# Editing an antibody Fv against frataxin from Spironucleus salmonicida

Target sequence: MTYSLQVTSVLNNIQSLVEKALNVDTQLSYGVLQFPANNGQYVLNKQNPTQQLWLSSPVSGPSHFDLVDGKFKRNGVEISDLLKRELGIE

Starting Fv: VH: QVQLVQSGAEVKKPGSSVKVSCKASGGNFRRYLISWVRQAPGQGLEWMGGIDLLLGEANYAQKFQGRVTITADESTSTAYMELSSLRSEDTAVYYCARQPVVPRPGNRDVWGQGTTVTVSS VL: QSVLTQPPSVSEAPRQRVTISCSGSSSKFERMIVNWYQQLPGKAPKLLIYYNNKRASGVSDRFSGSKSGTSASLAISGLQSEDEADYYCAASGKNSKIPVFGGGTQLTVL

Backbone model:
């Protein structure tokens, strides 16, 4: 599966997760997902040249996640697990 | 219900080390911070350090840097605090606490019962 | 060194209101998040207030927190004998990973 298909799928899944759990409006356009939470603005941004997904979090700051077996990870931590914890989901 | 159960009281000599355990039962151990807080007799609360189990990162108060090591064993849901080069001033009750990384509605901490460490010659 | 200053003790009659102050020594305190803890005699601390003014789960609305400038306050209305305890403020940065505790305030209900 290509990076472009996988990053789009992950962004759509995160958008759905956030909208259902937090009752906030999100914006997803051209591989950039944005939403307000935790007294700030979350931004997830695809990065085609590095094949990464970049996160700007008002809690954890900037971080870069590598594509590993269909998931975006940093130091073994999947981006969805980090977000669920920061957002209080599940 | 989430509980934190700590190891029993210890009597130690100056210059030795102590390792206190904190076992969690129930809940999502990895999603929280585990903090260690001590309280000397008649004194206030003092944060020593903590560990973020999801990220595997430990942080220490500057006062304890170099003497304290905080670790965890995910398979047993147990956190550990080891304090070395003990002095009489380290006589205290040592608490572990599970805390959310981000406060939100429905928040509460979970605290262990405390472990008394007495340092005497 | 960050220092949180609390009065060592306060007292007030039953059914009255008391406030407990917590003062930061630097302008950085304005950007910090303050929590409040209750410690009953012989017990572990219990979170009362988080994120400056939000009540923790199961905490009575008699407890309220506020923060302005370099000062934070815990208010307890309708004082009861069960409120006799030590109260601590704690402050931390954005991610709550490195808190500093105040010295504590002993509340007596006379």
């Amino acid at each position: 599966m290509t990076y472009s298909l996988q990053v789009t799928s992950v962004l759509n899944n995160i958008q759905s997760l956030v909208e259902k759990a937090l009752n906030v409006d999100t914006q997803l356009s051209y591989g950039v997902l944005q939403f307000p939470a935790n007294n700030g603005q979350y931004v997830l941004n695809k990065q085609n040249p590095t094949q990464q997904l970049w996160l700007s979090s008002p809690v954890s700051g900037p971080s870069h996640f590598d594509l590993v077996d269909g998931k975006f990870k940093r130091n073994g931590v999947e981006i969805s697990d980090l977000l669920k914890r920061e957002l209080g989901i599940e | 219900q989430v509980q934190l159960v700590q190891s029993g009281a210890e009597v130690k000599k100056p210059g030795s080390s102590v390792k206190v355990s904190c076992k969690a039962s129930g809940g999502n151990f990895r999603r929280y911070l585990i903090s260690w807080v001590r309280q000397a007799p008649g004194q206030g609360l003092e944060w020593m350090g903590g560990i973020d189990l999801l990220l595997g990162e430990a942080n220490y108060a500057q006062k304890f840097q170099g003497r304290v090591t905080i670790t965890a064993d995910e398979s047993t849901s147990t956190a550990y605090m080891e304090l070395s080069s003990l002095r009489s001033e380290d006589t205290a009750v040592y608490y572990c606490a599970r805390q959310p990384v981000v406060p939100r509605p429905g928040n509460r901490d979970v605290w262990g019962q405390g472990t008394t460490v007495t340092v005497s010659s | 060194q960050s220092v949180l200053t609390q009065p060592p003790s306060v007292s007030e009659a039953p059914r009255q209101r008391v406030t407990i102050s917590c003062s930061g020594s630097s302008s950085k305190f304005e950007r910090m998040i303050v929590n409040w803890y209750q410690q009953l005699p012989g017990k572990a601390p219990k979170l009362l207030i988080y994120y400056n003014n939000k009540r923790a789960s199961g905490v009575s609305d008699r407890f309220s927190g506020s923060k302005s400038g370099t000062s934070a306050s815990l208010a307890i209305s309708g004082l009861q004998s069960e409120d006799e305890a030590d109260y601590y403020c704690a402050a931390s940065g954005k991610n709550s990973k490195i808190p500093v505790f105040g010295g504590g305030t002993q509340l007596t209900v006379l």

The site on frataxin comprised the helical residues D81, L82, R85, E86 and L87 and neighboring loops, including N38–N39, S57–G61 and R74–V77. Antibody residues are marked HC (heavy chain) or LC (light chain) and numbered sequentially along each chain; unmarked residues belong to the target.

All structures and binding effects described here were computed, not measured. Each trial edited the working design, the best so far, and was compared with it.

## The heavy-chain loops around target R85

Trial 1 combined HC D52Y and L54Q. HC D52 had formed a salt bridge with R85, while HC L54 lay against V77, L82 and R85. Against the working design, the variant was predicted to lose heavily on affinity. No reliable complex emerged. Losing either the charge pair or the nonpolar cover could have been responsible.

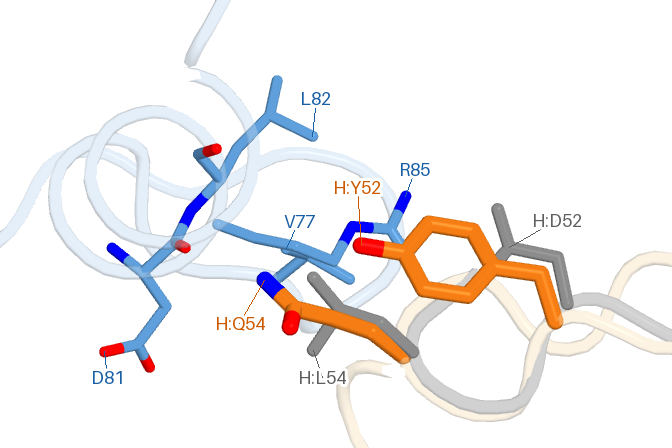
HC D52Y and L54Q, laid onto the earlier pose near target V77, L82 and R85, with old side chains gray, new ones orange and target residues blue. The close-ups each come from a single predicted structure, whose polar contacts are dashed; the text counts only contacts that most of the models share.

Trial 2 made HC L54Q, HC L55Q and LC Y51L. Both leucines had touched V77 and L82, and the tyrosine had hydrogen-bonded to N39. The mutant was classified computationally as strongly affinity-reducing, and its placement was uncertain. Polar amides probably suited the hydrophobic patch poorly, although the light-chain edit may have contributed.

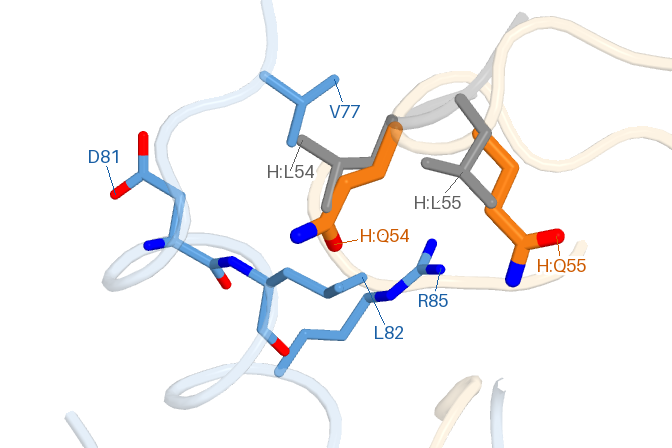
HC L54Q and L55Q, laid onto the earlier pose near target V77, L82 and R85.

Trial 3 tested HC R104M in CDR-H3, where the arginine had hydrogen-bonded to the backbone of R85 and E86 and rested against G88. Relative to the working design, the edit made the Fv a poorer predicted binder. Its pose was unresolved, but methionine has no side-chain donor for backbone carbonyls, a likely cause.

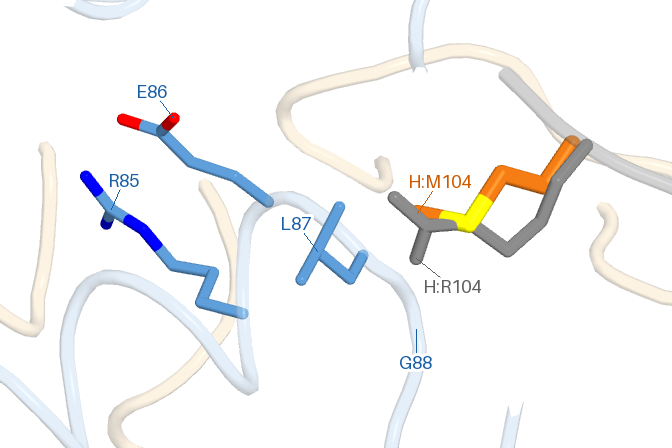
HC R104M beside target R85, E86, L87 and G88.

Trial 4 paired HC L55N with V102Y, replacing a leucine on V77 and L82 and a valine on V59 and E86. The variant lost by a wide margin on predicted affinity and could not be placed dependably. Asparagine may have been too polar, or tyrosine too bulky.

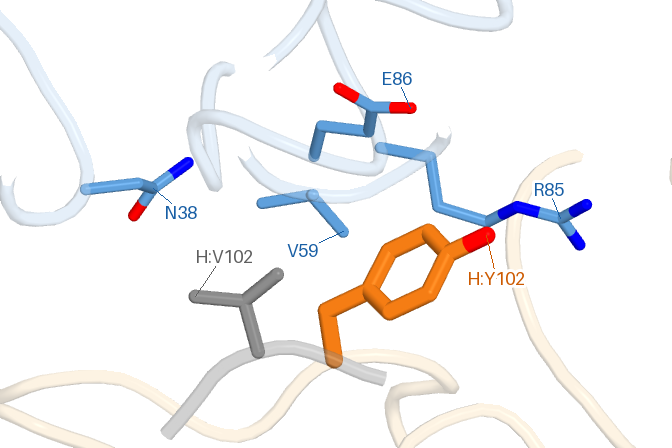
HC V102Y near target N38, V59, R85 and E86.

Trial 5 returned to the arginine bonded to the R85 and E86 backbone, with HC R104L. This edit was predicted to be affinity-reducing, and the binding geometry was again uncertain. Like methionine, leucine offered bulk without hydrogen-bond donors, suggesting that the arginine's polar tip mattered.

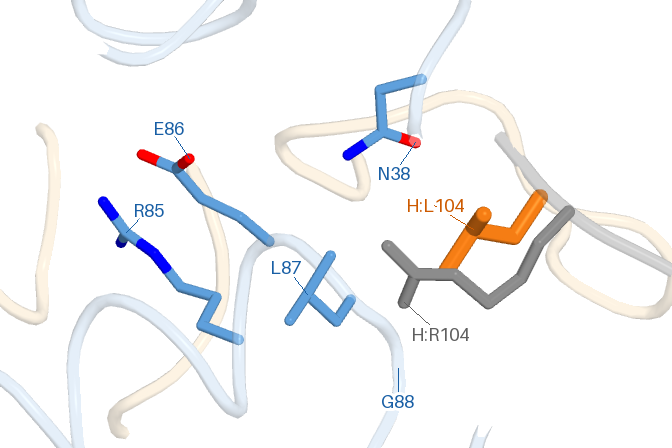
HC R104L beside target N38 and R85–G88.

Trial 6 made HC R31K in CDR-H1, where the arginine had lain against R85. The edit gave a better predicted binder and entered the working design. The lysine only grazed R85 and E90, but HC L55 gained contact with R74 and a backbone hydrogen bond to N75. The smaller cationic group may have let neighboring CDR-H2 settle more closely.

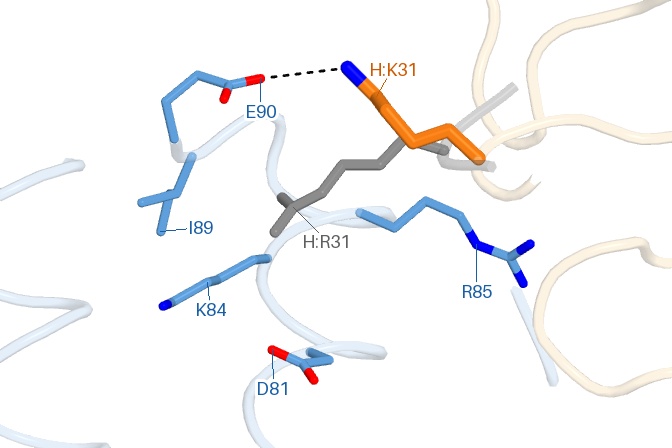
HC R31K near target D81, R85, I89 and E90.

Trial 7 tested HC L54M; in the working design, this leucine touched V77 and R85. The variant won on predicted affinity and was carried forward. Methionine kept those partners and also reached L82. Leucine had reached L82 in the starting design too, so the benefit perhaps lay in a closer fit by the flexible, unbranched side chain.

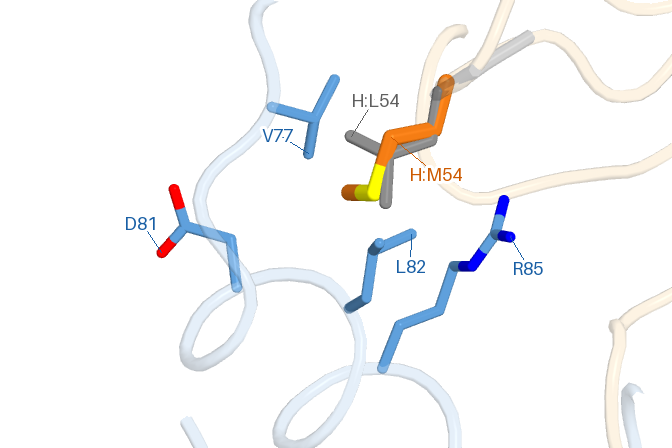
HC L54M near target V77, L82 and R85.

Trial 8 combined the reversions HC K31R and M54L with LC K94R. HC K31 had contacted R85, HC M54 had covered V77, L82 and R85, and LC K94 had brushed P58 and V59. The mutant was computed to be strongly affinity-reducing. HC R31 added a hydrogen bond to the I89 backbone, HC L54 kept methionine's partners, and LC R94 skimmed V59. However, HC L55 lost R74 and N75. Undoing earlier gains probably outweighed the new bond, leaving the effect of LC K94R unknown.

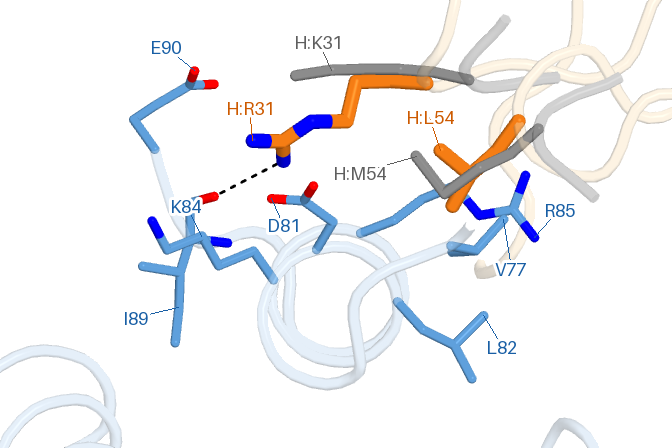
HC K31R and M54L near target V77, L82, R85 and I89.

Trial 9 made HC M54F, L55R and R104K. HC M54 and L55 had shared the V77–L82 patch, the latter also engaging R74 and N75, while HC R104 bonded to the E86 backbone. The edits made the Fv a far poorer predicted binder, with no trustworthy pose. A positive charge close to R74 was one plausible liability, but no edit was isolated.

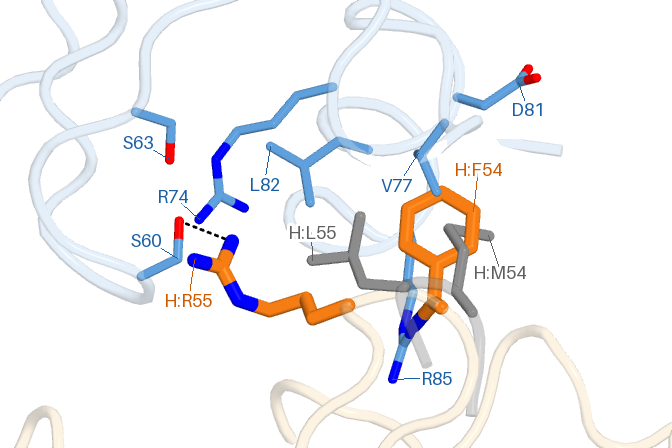
HC M54F and L55R near target R74, V77, L82 and R85.

Trial 10 introduced HC R104F alone, replacing the arginine bonded to the E86 backbone. The variant lost heavily on predicted affinity. Phenylalanine scarcely reached G88, HC L55 lost R74 and N75, and HC E57 lost its hydrogen bond to N75. Removing the polar anchor apparently disturbed CDR-H2 as well.

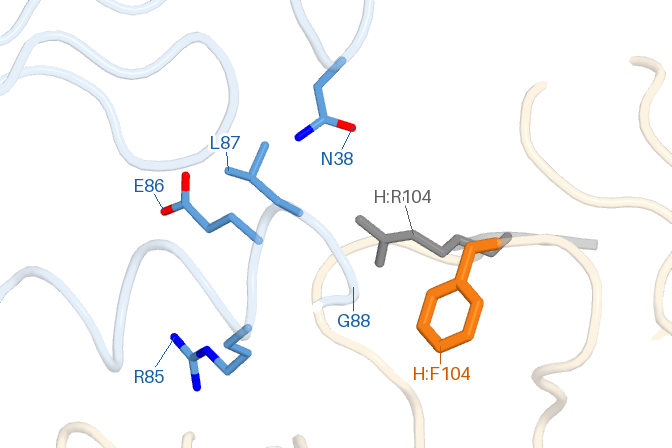
HC R104F beside target N38 and R85–G88.

## The rim and the patch at target V77

Trial 11 paired HC R30W with LC Y51I. The arginine had only brushed V77 and R85, and the tyrosine N39. The pair was classified as affinity-reducing in the prediction. Tryptophan grazed R85, and isoleucine made no lasting contact. HC R104 gained G88, but HC L55 lost R74 and V77, and HC E57 lost N75. The peripheral edits seemed to have shifted the central contacts.

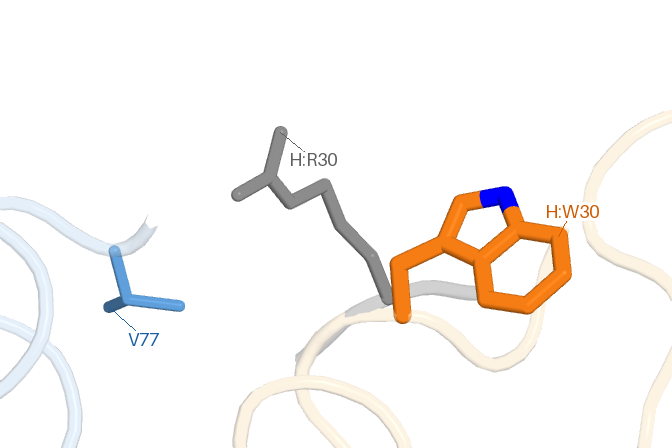
HC R30W near target V77.

Trial 12 tested HC L55V. The leucine had nestled against R74, V77 and L82, with its backbone bonded to N75. The edit produced a far poorer predicted binder. Valine made only glancing contact with N75 and L82, and the bond from HC E57 to N75 disappeared. Hydrophobicity alone seemed insufficient: the shorter, β-branched side chain probably could not fill the space.

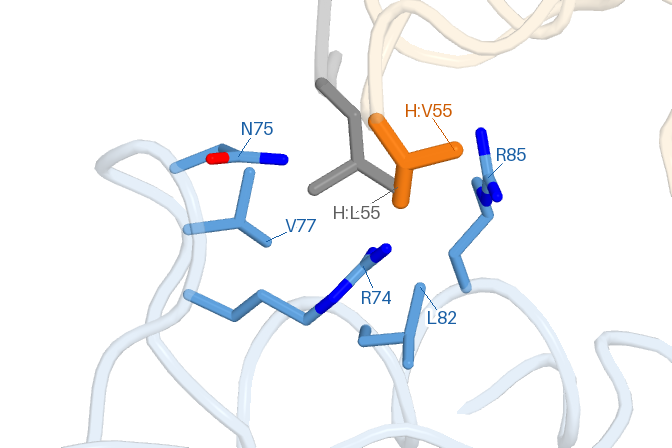
HC L55V near target R74, N75, V77 and L82.

## CDR-L3 and its surroundings

Trial 13 made LC G93A at a position without persistent target contact. The variant roughly tied on predicted affinity and was not retained. Alanine also stayed clear of the target, so its methyl group presumably had little to affect.

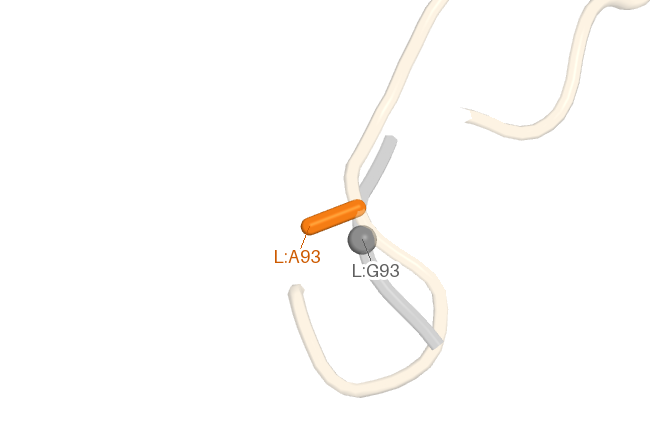
LC G93A, with no target residue close enough to be drawn.

Trial 14 combined LC N95M and K97R. The asparagine had skimmed S57, P58, V59 and G61, while the lysine had no stable partner. The mutant was predicted to be affinity-enhancing and became the working design. Methionine settled against P58, whereas the arginine approached the like-charged R85. Nonpolar contact with the proline ring was the more obvious benefit, but neither edit was tested alone.

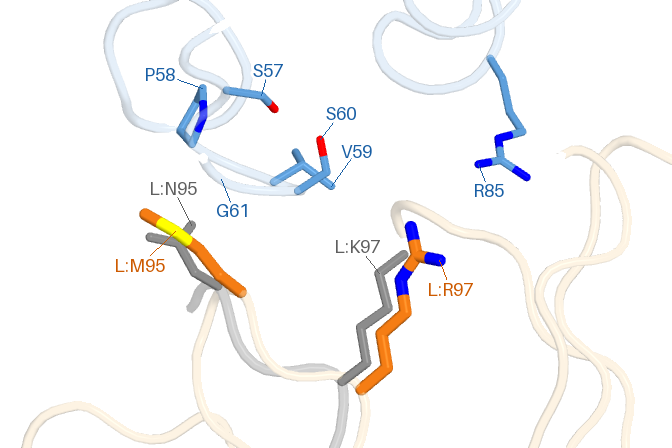
LC N95M and K97R near target S57–G61 and R85.

Trial 15 made HC R108T, LC N53D and LC G93E, all at positions lacking sustained target contact. Together they gave a better predicted binder and were kept. None of the new residues engaged the target, and HC K31 lost its contact with R85, so the contacts did not explain the gain. Each edit made the Fv more negative, which might have favored a site bearing R74 and R85.

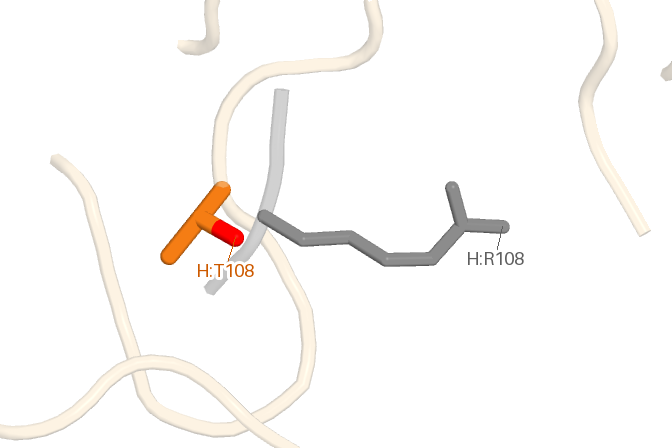
HC R108T, with no target residue close enough to be drawn.

## The heavy-chain face of the interface

Trial 16 paired HC L55F with R104L. The leucine had engaged R74, N75, V77 and L82; the arginine now hydrogen-bonded to N38 and the backbone of E86 and L87. The variant lost on predicted affinity. Phenylalanine preserved the packing but not the backbone bond to N75, and HC L104 merely grazed G88. New contacts from HC M54 to D81 and LC Y51 to N39 apparently did not compensate. Since HC R104L had been unfavorable alone, the phenylalanine's effect remained unclear.

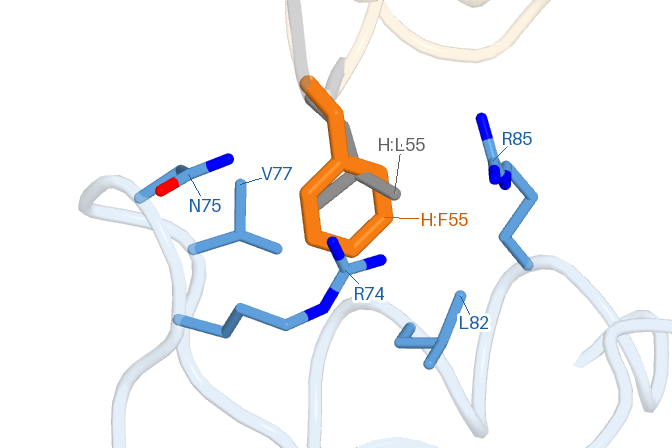
HC L55F near target R74, N75, V77 and L82.

Trial 17 tested HC Y32R, replacing a tyrosine that lightly touched R85. The edit was computed to be affinity-reducing. Arginine touched R85 just as lightly, while HC R104 gained L87 and LC K94 bonded to the N39 backbone. These contacts did not account for the loss; charge repulsion or lost aromatic support for the loop may have.

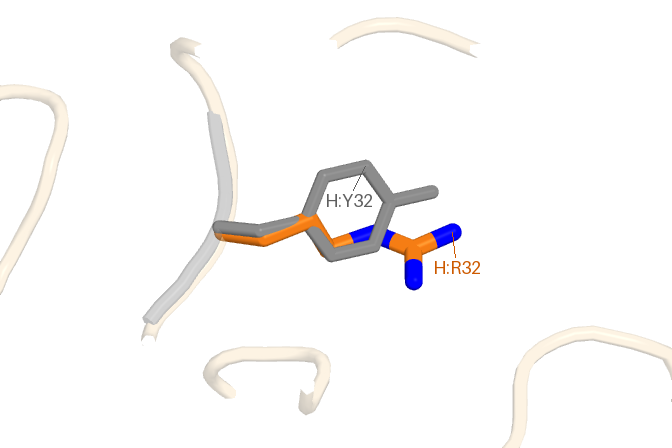
HC Y32R, with no target residue close enough to be drawn.

## What the target wants

The best design came from trial 15 and carried HC R31K, L54M and R108T with LC N53D, G93E, N95M and K97R. It was predicted to bind far better than the starting Fv, through a confidently modelled interface.

Final Fv: VH: QVQLVQSGAEVKKPGSSVKVSCKASGGNFRKYLISWVRQAPGQGLEWMGGIDLMLGEANYAQKFQGRVTITADESTSTAYMELSSLRSEDTAVYYCARQPVVPRPGNTDVWGQGTTVTVSS VL: QSVLTQPPSVSEAPRQRVTISCSGSSSKFERMIVNWYQQLPGKAPKLLIYYNDKRASGVSDRFSGSKSGTSASLAISGLQSEDEADYYCAASEKMSRIPVFGGGTQLTVL

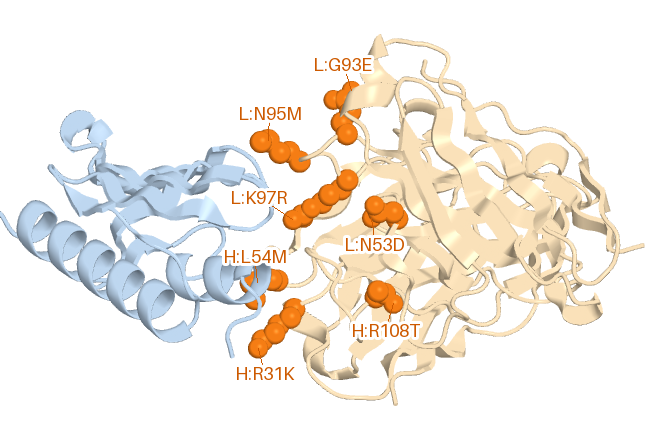
The final complex, with frataxin pale blue, the Fv pale orange and side chains that differ from the start as orange spheres.

The predictions favored nonpolar cover for V77 and L82, with methionine at HC 54 and leucine at HC 55. They also favored arginine at HC 104, hydrogen-bonding to N38 and the backbone of E86 and L87, and lysine over arginine at HC 31.

Other features of the final model were never tested singly. HC D52 and E57 formed salt bridges with R85 and R74, respectively, and HC E57 also bonded to N75. HC V101 lay against R85, HC V102 against N38, V59 and E86, and LC M95 against P58 and G61.

The predictions argued against nonpolar residues at HC 104, valine at HC 55 and arginine at HC 32. Polar replacements at HC 54 and 55 also fared poorly, although they were tried only in combinations. Overall, the modelled site favored closely fitting hydrophobic side chains, flanked by acidic partners for its arginines and a hydrogen-bond donor for the end of its helix.